Target, a Chromatiaceae hydrogenase maturation protease: MNIGQATVESAQQQQEQQTEARPLRALVIGYGSPIRGDDALGPLVADRLQEHFGKQPQLSAQPRAQTETPTGAVEVQARHILTAELVDDLARTERVIFVDAAIDTPPGQVRRRRLSPDRTALSTMAHFHDPRELLAWCEALYQRAPEAWLVSGGGAEWGYACYALSETAQQALEPMIAEVMSLIDPT

Starting design, a 68-residue minibinder: SYEGIDARTAAGRKRILRLFAEEEIELREEYQRRIAASGGREADALDAAFHQEARRLRIRRYLEVQAQ

Structure prediction before any mutation:
Amino acid sequence: MNIGQATVESAQQQQEQQTEARPLRALVIGYGSPIRGDDALGPLVADRLQEHFGKQPQLSAQPRAQTETPTGAVEVQARHILTAELVDDLARTERVIFVDAAIDTPPGQVRRRRLSPDRTALSTMAHFHDPRELLAWCEALYQRAPEAWLVSGGGAEWGYACYALSETAQQALEPMIAEVMSLIDPT
Amino acid sequence: SYEGIDARTAAGRKRILRLFAEEEIELREEYQRRIAASGGREADALDAAFHQEARRLRIRRYLEVQAQ
């Protein structure tokens, strides 16, 4: 089972480089603070999808999982915030699905929205980047951007040092997962 | 260019994006530490200062990358 261990480090470096460059049919990015109550919906959807693809959730700032499907590679990431290195991932992706909790989505409900690149999103964002700003960077640097979607769940509890989803937000979790799965494979 | 890195090459773009991410993480972590240290009392003012610094950083980035 562990045959070839002497060359594993070199092969792992090449595999990691090829994996980072490999095209993605779909990229799921769940984001939000794990200590602000229902703001954790995005990362939790991502964690559940990673478990669906046979990966264990990990305590890291940016855990990611990639799996091969009949129609192409799918990657799932859980994040606290959206950072600029994501633009590299966007550039190699056909469809990106951002997943968050939104205060303007009715509690417990799920909304799905198409996104377009928008540089003007730079002026107002509470997080370092808005998904639309990242899409605009993708266009500026790579002259392309993925087809982009946002799946939002309505939260009810947003307090600091709240580590659990409210009952209301928990009811949104499975519908959010279903919406994301539908976008990954829209047959 | 950004920090002397050429944004017109694939290697340069990747380096620039990683540098962006490092700057963002450091800035966010510093302000989160300050908010926590205040016990929440100065959270609104520190949050506003963070957004102002983040906005300034973003504007600098666009200017420098576009200046190529």
């Amino acid at each position: 089972m562990n045959i070839g261990q002497a060359t594993v480090e070199s092969a792992q470096q090449q595999q990691e480089q090829q994996t980072e460059a490999r095209p993605l049919r779909a990229l799921v990015i769940g984001y939000g603070s794990p200590i602000r109550g229902d703001d954790a919906l995005g990362p939790l959807v991502a964690d559940r999808l990673q478990e669906h693809f046979g990966k264990q959730p990990q305590l890291s700032a940016q855990p990611r999982a990639q799996t091969e499907t009949p129609t192409g590679a799918v990657e799932v990431q859980a994040r606290h915030i959206l950072t600029a290195e994501l633009v590299d991932d966007l550039a190699r992706t056909e469809r990106v699905i951002f997943v968050d909790a939104a205060i303007d989505t009715p509690p417990g409900q799920v909304r799905r929205r198409r996104l377009s690149p928008d540089r003007t999103a730079l002026s107002t964002m509470a997080h370092f980047h808005d998904p639309r700003e990242l899409l605009a960077w993708c266009e500026a640097l790579y002259q392309r951007a993925p087809e982009a979607w946002l799946v939002s769940g309505g939260g009810a509890e947003w307090g600091y040092a709240c580590y659990a989803l409210s009952e209301t937000a928990q009811q949104a979790l499975e519908p959010m997962i279903a919406e994301v799965m539908s976008l990954i494979d829209p047959t | 260019s950004y920090e002397g890195i050429d944004a017109r090459t694939a290697a340069g773009r990747k380096r620039i994006l990683r540098l962006f991410a490092e700057e963002e993480i450091e800035l966010r972590e510093e302000y989160q530490r300050r908010i926590a240290a205040s016990g929440g009392r100065e959270a609104d003012a520190l949050d506003a200062a963070f957004h102002q610094e983040a906005r300034r950083l973003r504007i600098r980035r666009y200017l420098e990358v576009q200046a190529q």

The binder lays two helices across a site where the target's helices supply Ala84, Val87, Trp137 and Leu141, with acidic Glu85 and Glu133 alongside, and its loops supply Ile81, Phe128 and His129. All structures and outcomes here are computed predictions, untested by experiment.

Each variant is built from the reference, the best design so far, and compared with it. Residues belong to the binder unless assigned to the target.

## R18M+E24Q

In helix 1, Arg18 makes no lasting contact. Glu24 lies against the target's Thr83 and Phe128 and hydrogen-bonds to its His129 and Ala84 backbone. The variant is predicted to be neither a stronger nor a weaker binder, and is set aside.

Met18 stays free. In a shifted pose, Gln24 touches target Phe128 and His129 without either hydrogen bond, so those bonds may be dispensable or offset by new packing elsewhere.

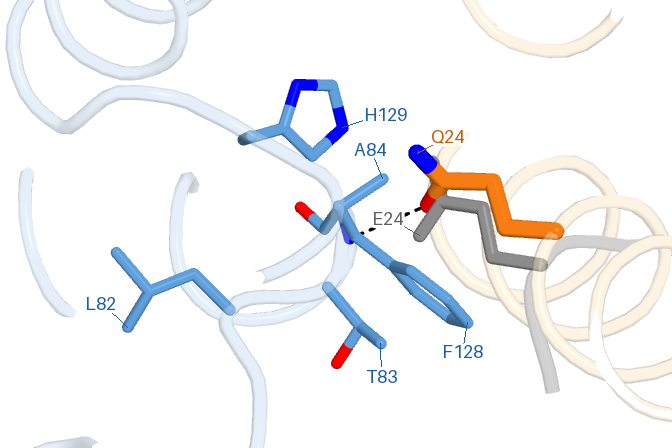
E24Q, with the old side chain gray, the new one orange, and target residues including Ala84, Phe128 and His129 blue. Dashes in these pictures mark polar contacts in a single prediction; the text follows the consensus of the predictions, so the two can differ.

## R18K+A54G

Arg18 is off the interface, while Ala54 in helix 2 rests on target Phe128. With R18K+A54G, the modelled binder appears to bind about as tightly, and the reference stands.

Lys18 finds no partner and Gly54 only grazes target Phe128. His51 now meets that ring, perhaps making up for the missing methyl group.

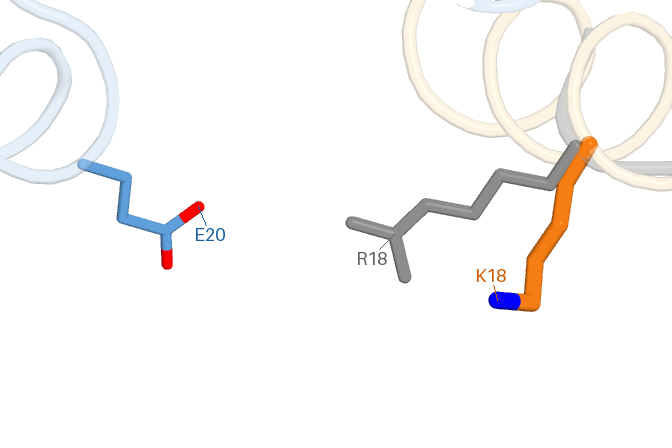
R18K, shown with target Glu20.

## Y62Q

Tyr62 in helix 2 contacts target Arg119 and Trp137, hydrogen-bonding to the latter. Following Y62Q, the complex is predicted to be about equally stable, so the mutation is not kept.

Gln62 just brushes target Arg119, while Asp47 gains a hydrogen bond to target Tyr160. An aromatic ring seems unnecessary at position 62.

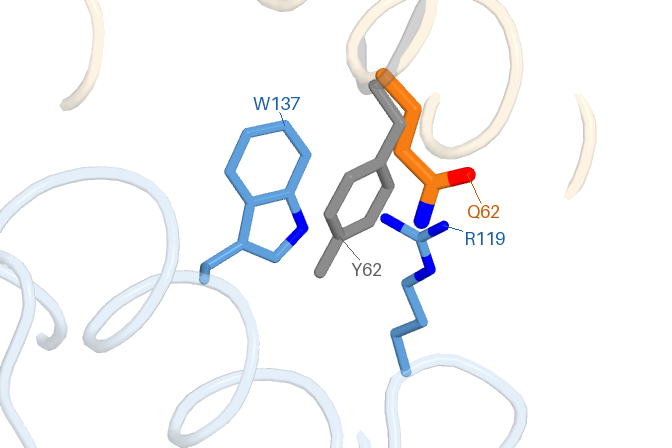
Y62Q beside target Arg119 and Trp137, with the old binder overlaid on the new pose.

## I25L+Y62R

Ile25 in helix 1 skims target Thr83, and Tyr62 leans on target Arg119 and Trp137. In simulations, the variant binds far less favorably than the reference and is dropped.

No reliable pose emerges. Arg62 might be repelled by target Arg119, but its effect cannot be separated from that of I25L.

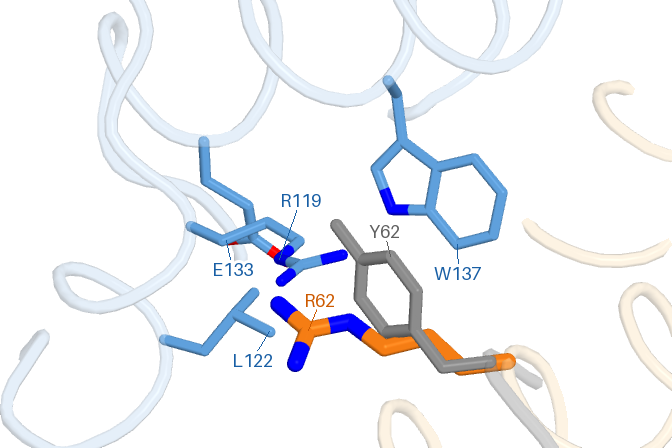
Y62R overlaid on the reference pose, with target Arg119, Glu133 and Trp137.

## F20I

Phe20 in helix 1 sits against target Ala84 and Trp137. The F20I variant is predicted to be much the stronger binder and becomes the reference.

Ile20 keeps only the contact with target Ala84, and the pose moves. Arg28 now hydrogen-bonds to target His80 and Phe50 reaches target Ile81, although Glu24 loses its bond to target His129. The smaller side chain probably lets the helices settle better against the loops.

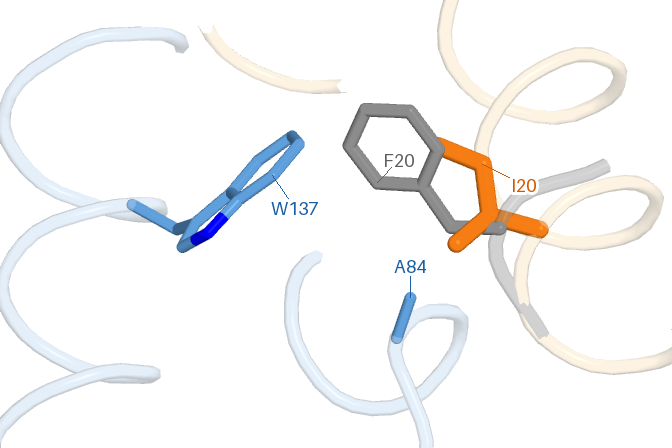
F20I with target Ala84 and Trp137.

## A10L+R61M

Ala10 in helix 1 has no regular partner, and Arg61 in helix 2 hardly reaches target Trp137. With A10L+R61M, the modelled binder appears to bind more tightly, and both mutations carry forward.

Leu10 meets target Tyr142, and Met61 lies against target Ala84 and Trp137. The pose adjusts, restoring the bond from Glu24 to target His129 and parting Arg28 from target His80. Nonpolar side chains plausibly suit these aromatic surfaces, though neither mutation is tested alone.

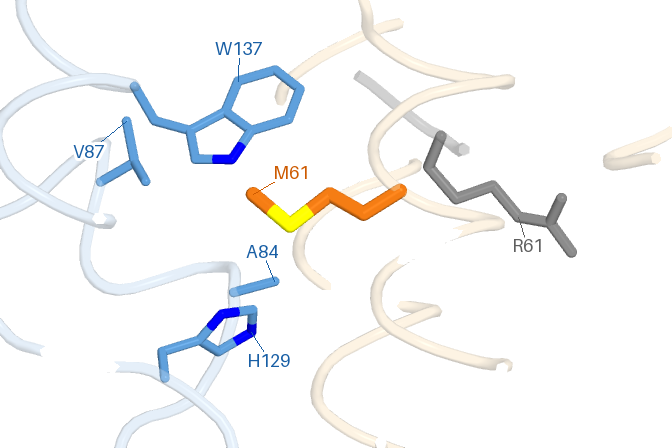
R61M with target Ala84, Val87 and Trp137.

## R58F

Arg58 in helix 2 contacts target His129 and forms a salt bridge with target Glu133. Following R58F, the computed complex is far less stable, so Arg58 stays.

Phe58 lodges among target Thr83, Ala84, His129, Leu134 and Trp137, and the binder shifts, taking Leu27 off target Phe128. The new packing apparently cannot repay the lost charge pair and the displacement.

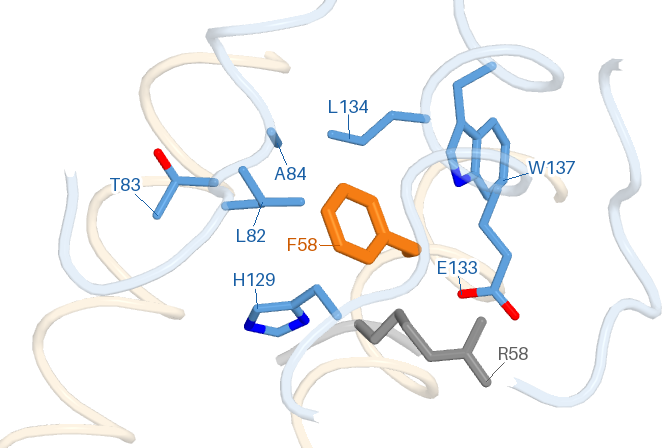
R58F with target Ala84, His129, Glu133 and Trp137.

## I25Q

Ile25 makes only glancing contact with target Ile81 and Thr83. In simulations, the I25Q variant binds far less favorably than the reference and is discarded.

Gln25 hydrogen-bonds to the target's Gln62 in an altered pose, where Leu27 leaves target Phe128 and Tyr31 leaves target Ile35. That rearrangement may cost more than the new bond provides.

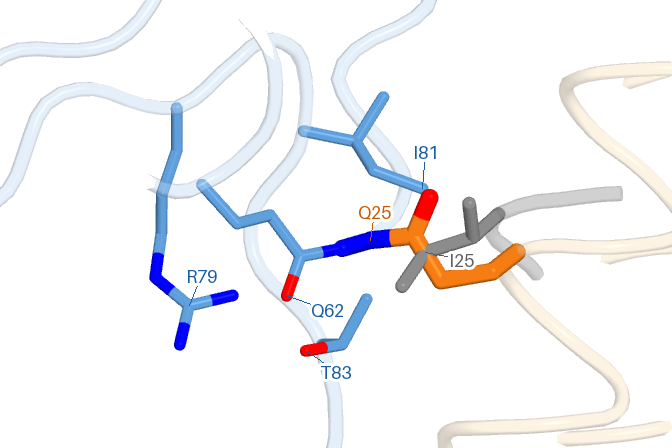
I25Q with target Gln62, Ile81 and Thr83.

## R28Y

Arg28 in helix 1 hydrogen-bonds to target Ser33 and lies along target Ile81. The R28Y variant is predicted to be the stronger binder and takes over as the reference.

Tyr28 rests on target His80 and Ile81 and hydrogen-bonds to the histidine, while Leu57 reaches target Phe128. A rigid ring with a polar tip likely suits this half-polar, half-greasy stretch of loop.

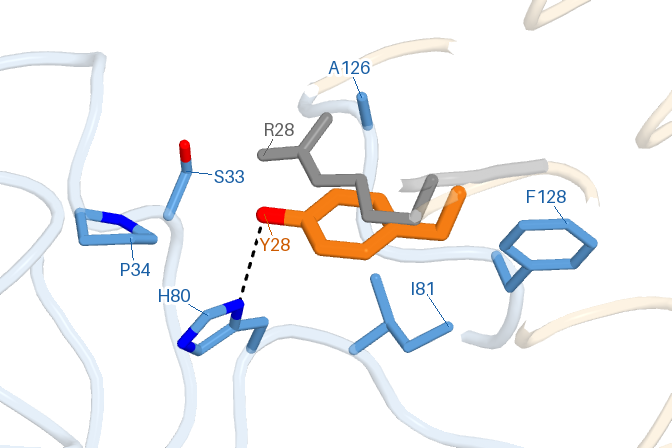
R28Y with target Ser33, His80 and Ile81.

## I16F

Ile16 in helix 1 has no consistent contact with the target. With I16F, the modelled binder appears to bind less tightly, and the reference is unchanged.

Phe16 makes no lasting contact either. Elsewhere, Asp47 loses target Tyr160 and Lys14 gains a salt bridge to target Asp88, but the contacts offer no clear explanation.

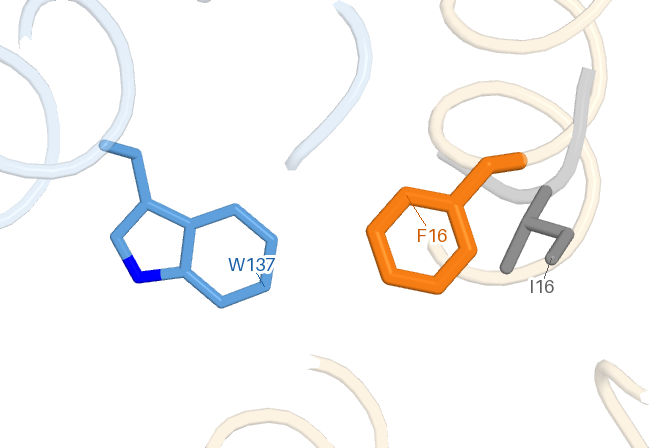
I16F, shown with target Trp137.

## L27V+I35M

In helix 1, Leu27 touches target Phe128, and the binder's Ile35 touches the target's own Ile35. Following L27V+I35M, the complex is predicted to be more stable, and both mutations are kept.

Both positions retain their partners, and Met35 also reaches target Tyr160, which Ala43 and Asp47 release. Target Arg36 gains a salt bridge with Asp47 and a hydrogen bond with Tyr31. Methionine's reach and these polar links may explain the gain, which belongs to the pair.

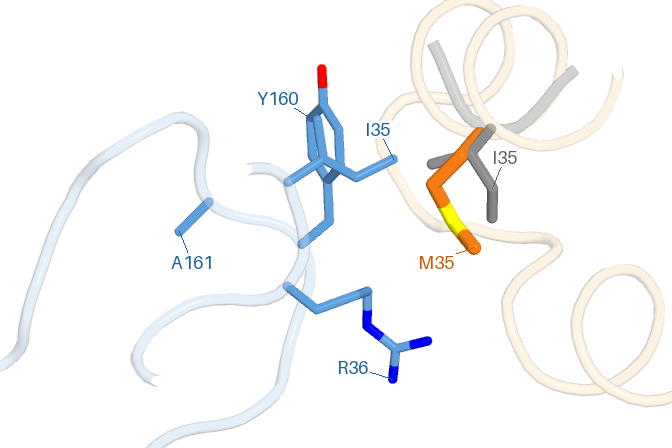
I35M with target Ile35, Arg36 and Tyr160.

## R18P+E24L

Arg18 now grazes target Glu85 and Asp88, while Glu24 hydrogen-bonds to the target's His129 and Ala84 backbone. In simulations, the variant binds far less favorably than the reference and is dropped.

Pro18 touches target Glu85, Leu24 keeps only target Phe128, and Ile20 and Ala21 lose their packing. Proline may distort helix 1, and leucine cannot replace the hydrogen bonds. Since the Gln24 variant tolerates losing those bonds, proline is a reasonable but unconfirmed suspect.

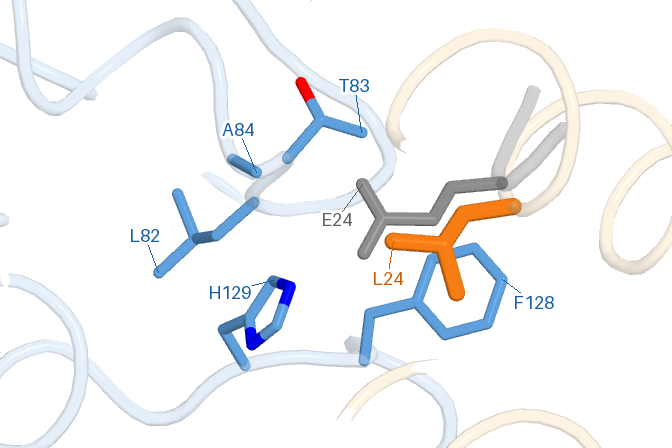
E24L with target Thr83, Ala84, Phe128 and His129.

## R58F on a later reference

Arg58 now lies against target Leu122, hydrogen-bonds to the backbone of target Arg119 and still pairs with target Glu133. The R58F variant is predicted to be the weaker binder and is not kept.

Phe58 merely rests against target Glu133. As before, the likely cost is replacing an acid's charged partner with a nonpolar ring.

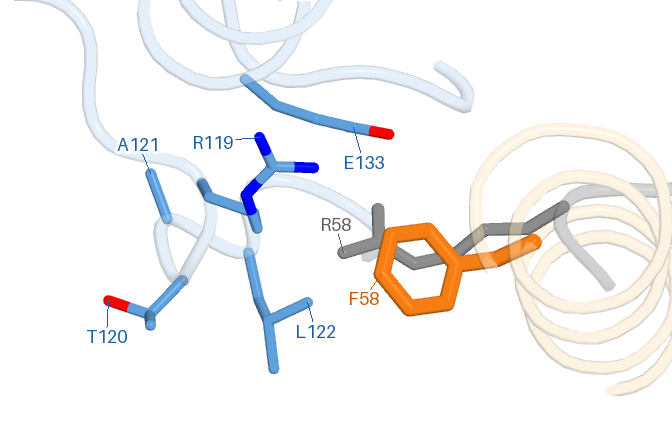
R58F with target Arg119, Leu122 and Glu133.

## H51F

His51 in helix 2 contacts target Met125. With H51F, the modelled binder appears to bind about as tightly, so His51 remains.

Phe51 touches both Thr124 and Met125 of the target. Either ring seems adequate against this loop.

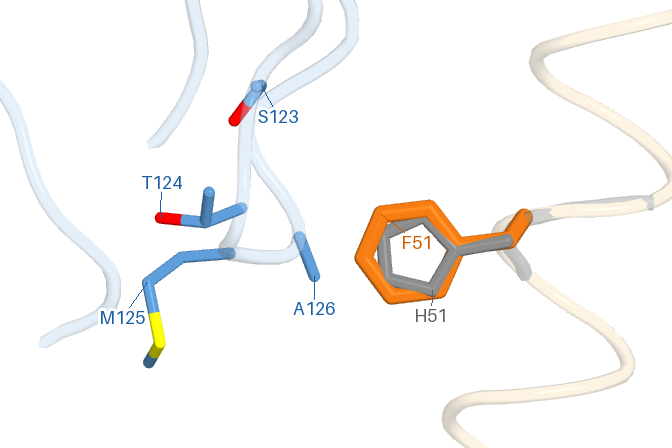
H51F with target Thr124 and Met125.

## A11S+A21Y

In helix 1, Ala11 is off the interface and Ala21 sits against target Glu85. Following A11S+A21Y, the computed complex is less stable, and the reference stands.

Ser11 stays free. Tyr21 spans target Thr83 and Glu85, but Leu17 loses target Ala84 and Tyr31 loses its bond to target Arg36. The bulky ring may unseat the helix, though A11S could also contribute.

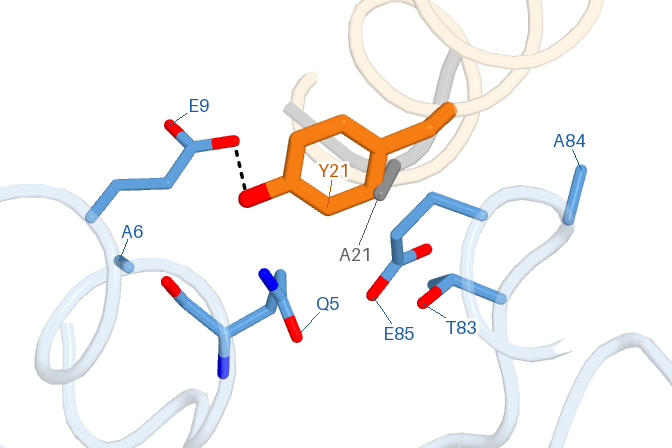
A21Y with target Thr83, Ala84 and Glu85.

## E24A+I25E

Glu24 contacts target Thr83 and Phe128 and retains its hydrogen bonds, while Ile25 skims target Ile81 and Thr83. In simulations, the variant binds about as favorably as the reference and is not adopted.

Ala24 keeps only target Phe128, and Glu25 lies against target Ile81. Lys14 gains a salt bridge to target Asp88 and a hydrogen bond to target Tyr142, possibly offsetting the bonds lost at position 24.

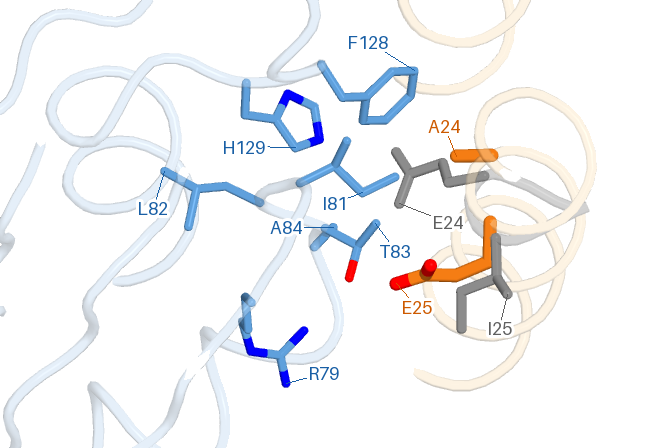
E24A+I25E with target Ile81, Thr83, Phe128 and His129.

## The resulting design

The best design overall carries A10L+F20I+L27V+R28Y+I35M+R61M. Its interface is modelled with confidence, and it is predicted to bind far better than the start.

Final sequence: SYEGIDARTLAGRKRILRLIAEEEIEVYEEYQRRMAASGGREADALDAAFHQEARRLRIRMYLEVQAQ

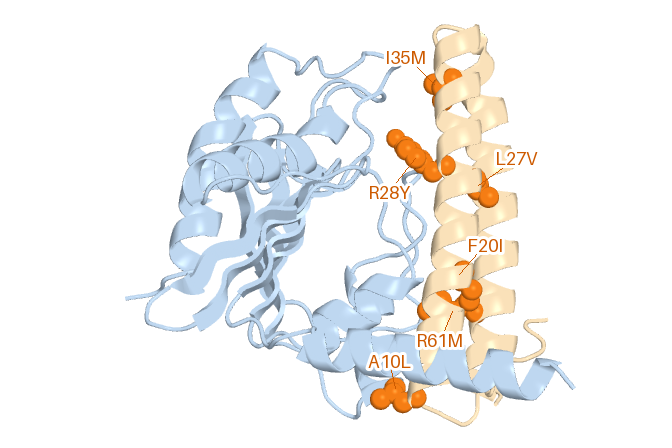
The final complex, with the target pale blue, the binder pale orange and side chains that differ from the start as orange spheres.

Against the target's helices, the predictions favor aliphatic side chains: Ile20 instead of phenylalanine at target Ala84, supported by Leu17, and the jointly introduced Leu10 and Met61 at target Tyr142 and Trp137. Along the loops, they favor Tyr28 at target His80 and Ile81, and Val27 together with Met35, which meet target Phe128 and Tyr160 respectively. Phe50, Ala54 and Leu57 complete the nonpolar cover of target Phe128.

The favored design also matches charges, with Arg58 facing target Glu133 and Asp47 facing target Arg36. Glu24 supplies hydrogen bonds, although some variants do as well without them. Position 51 tolerates phenylalanine, and position 62 tolerates glutamine.

The predictions argue against phenylalanine at 16 or 58 and glutamine at 25. Proline at 18, tyrosine at 21, leucine at 24 and arginine at 62 also deserve caution, though each is seen only alongside another mutation.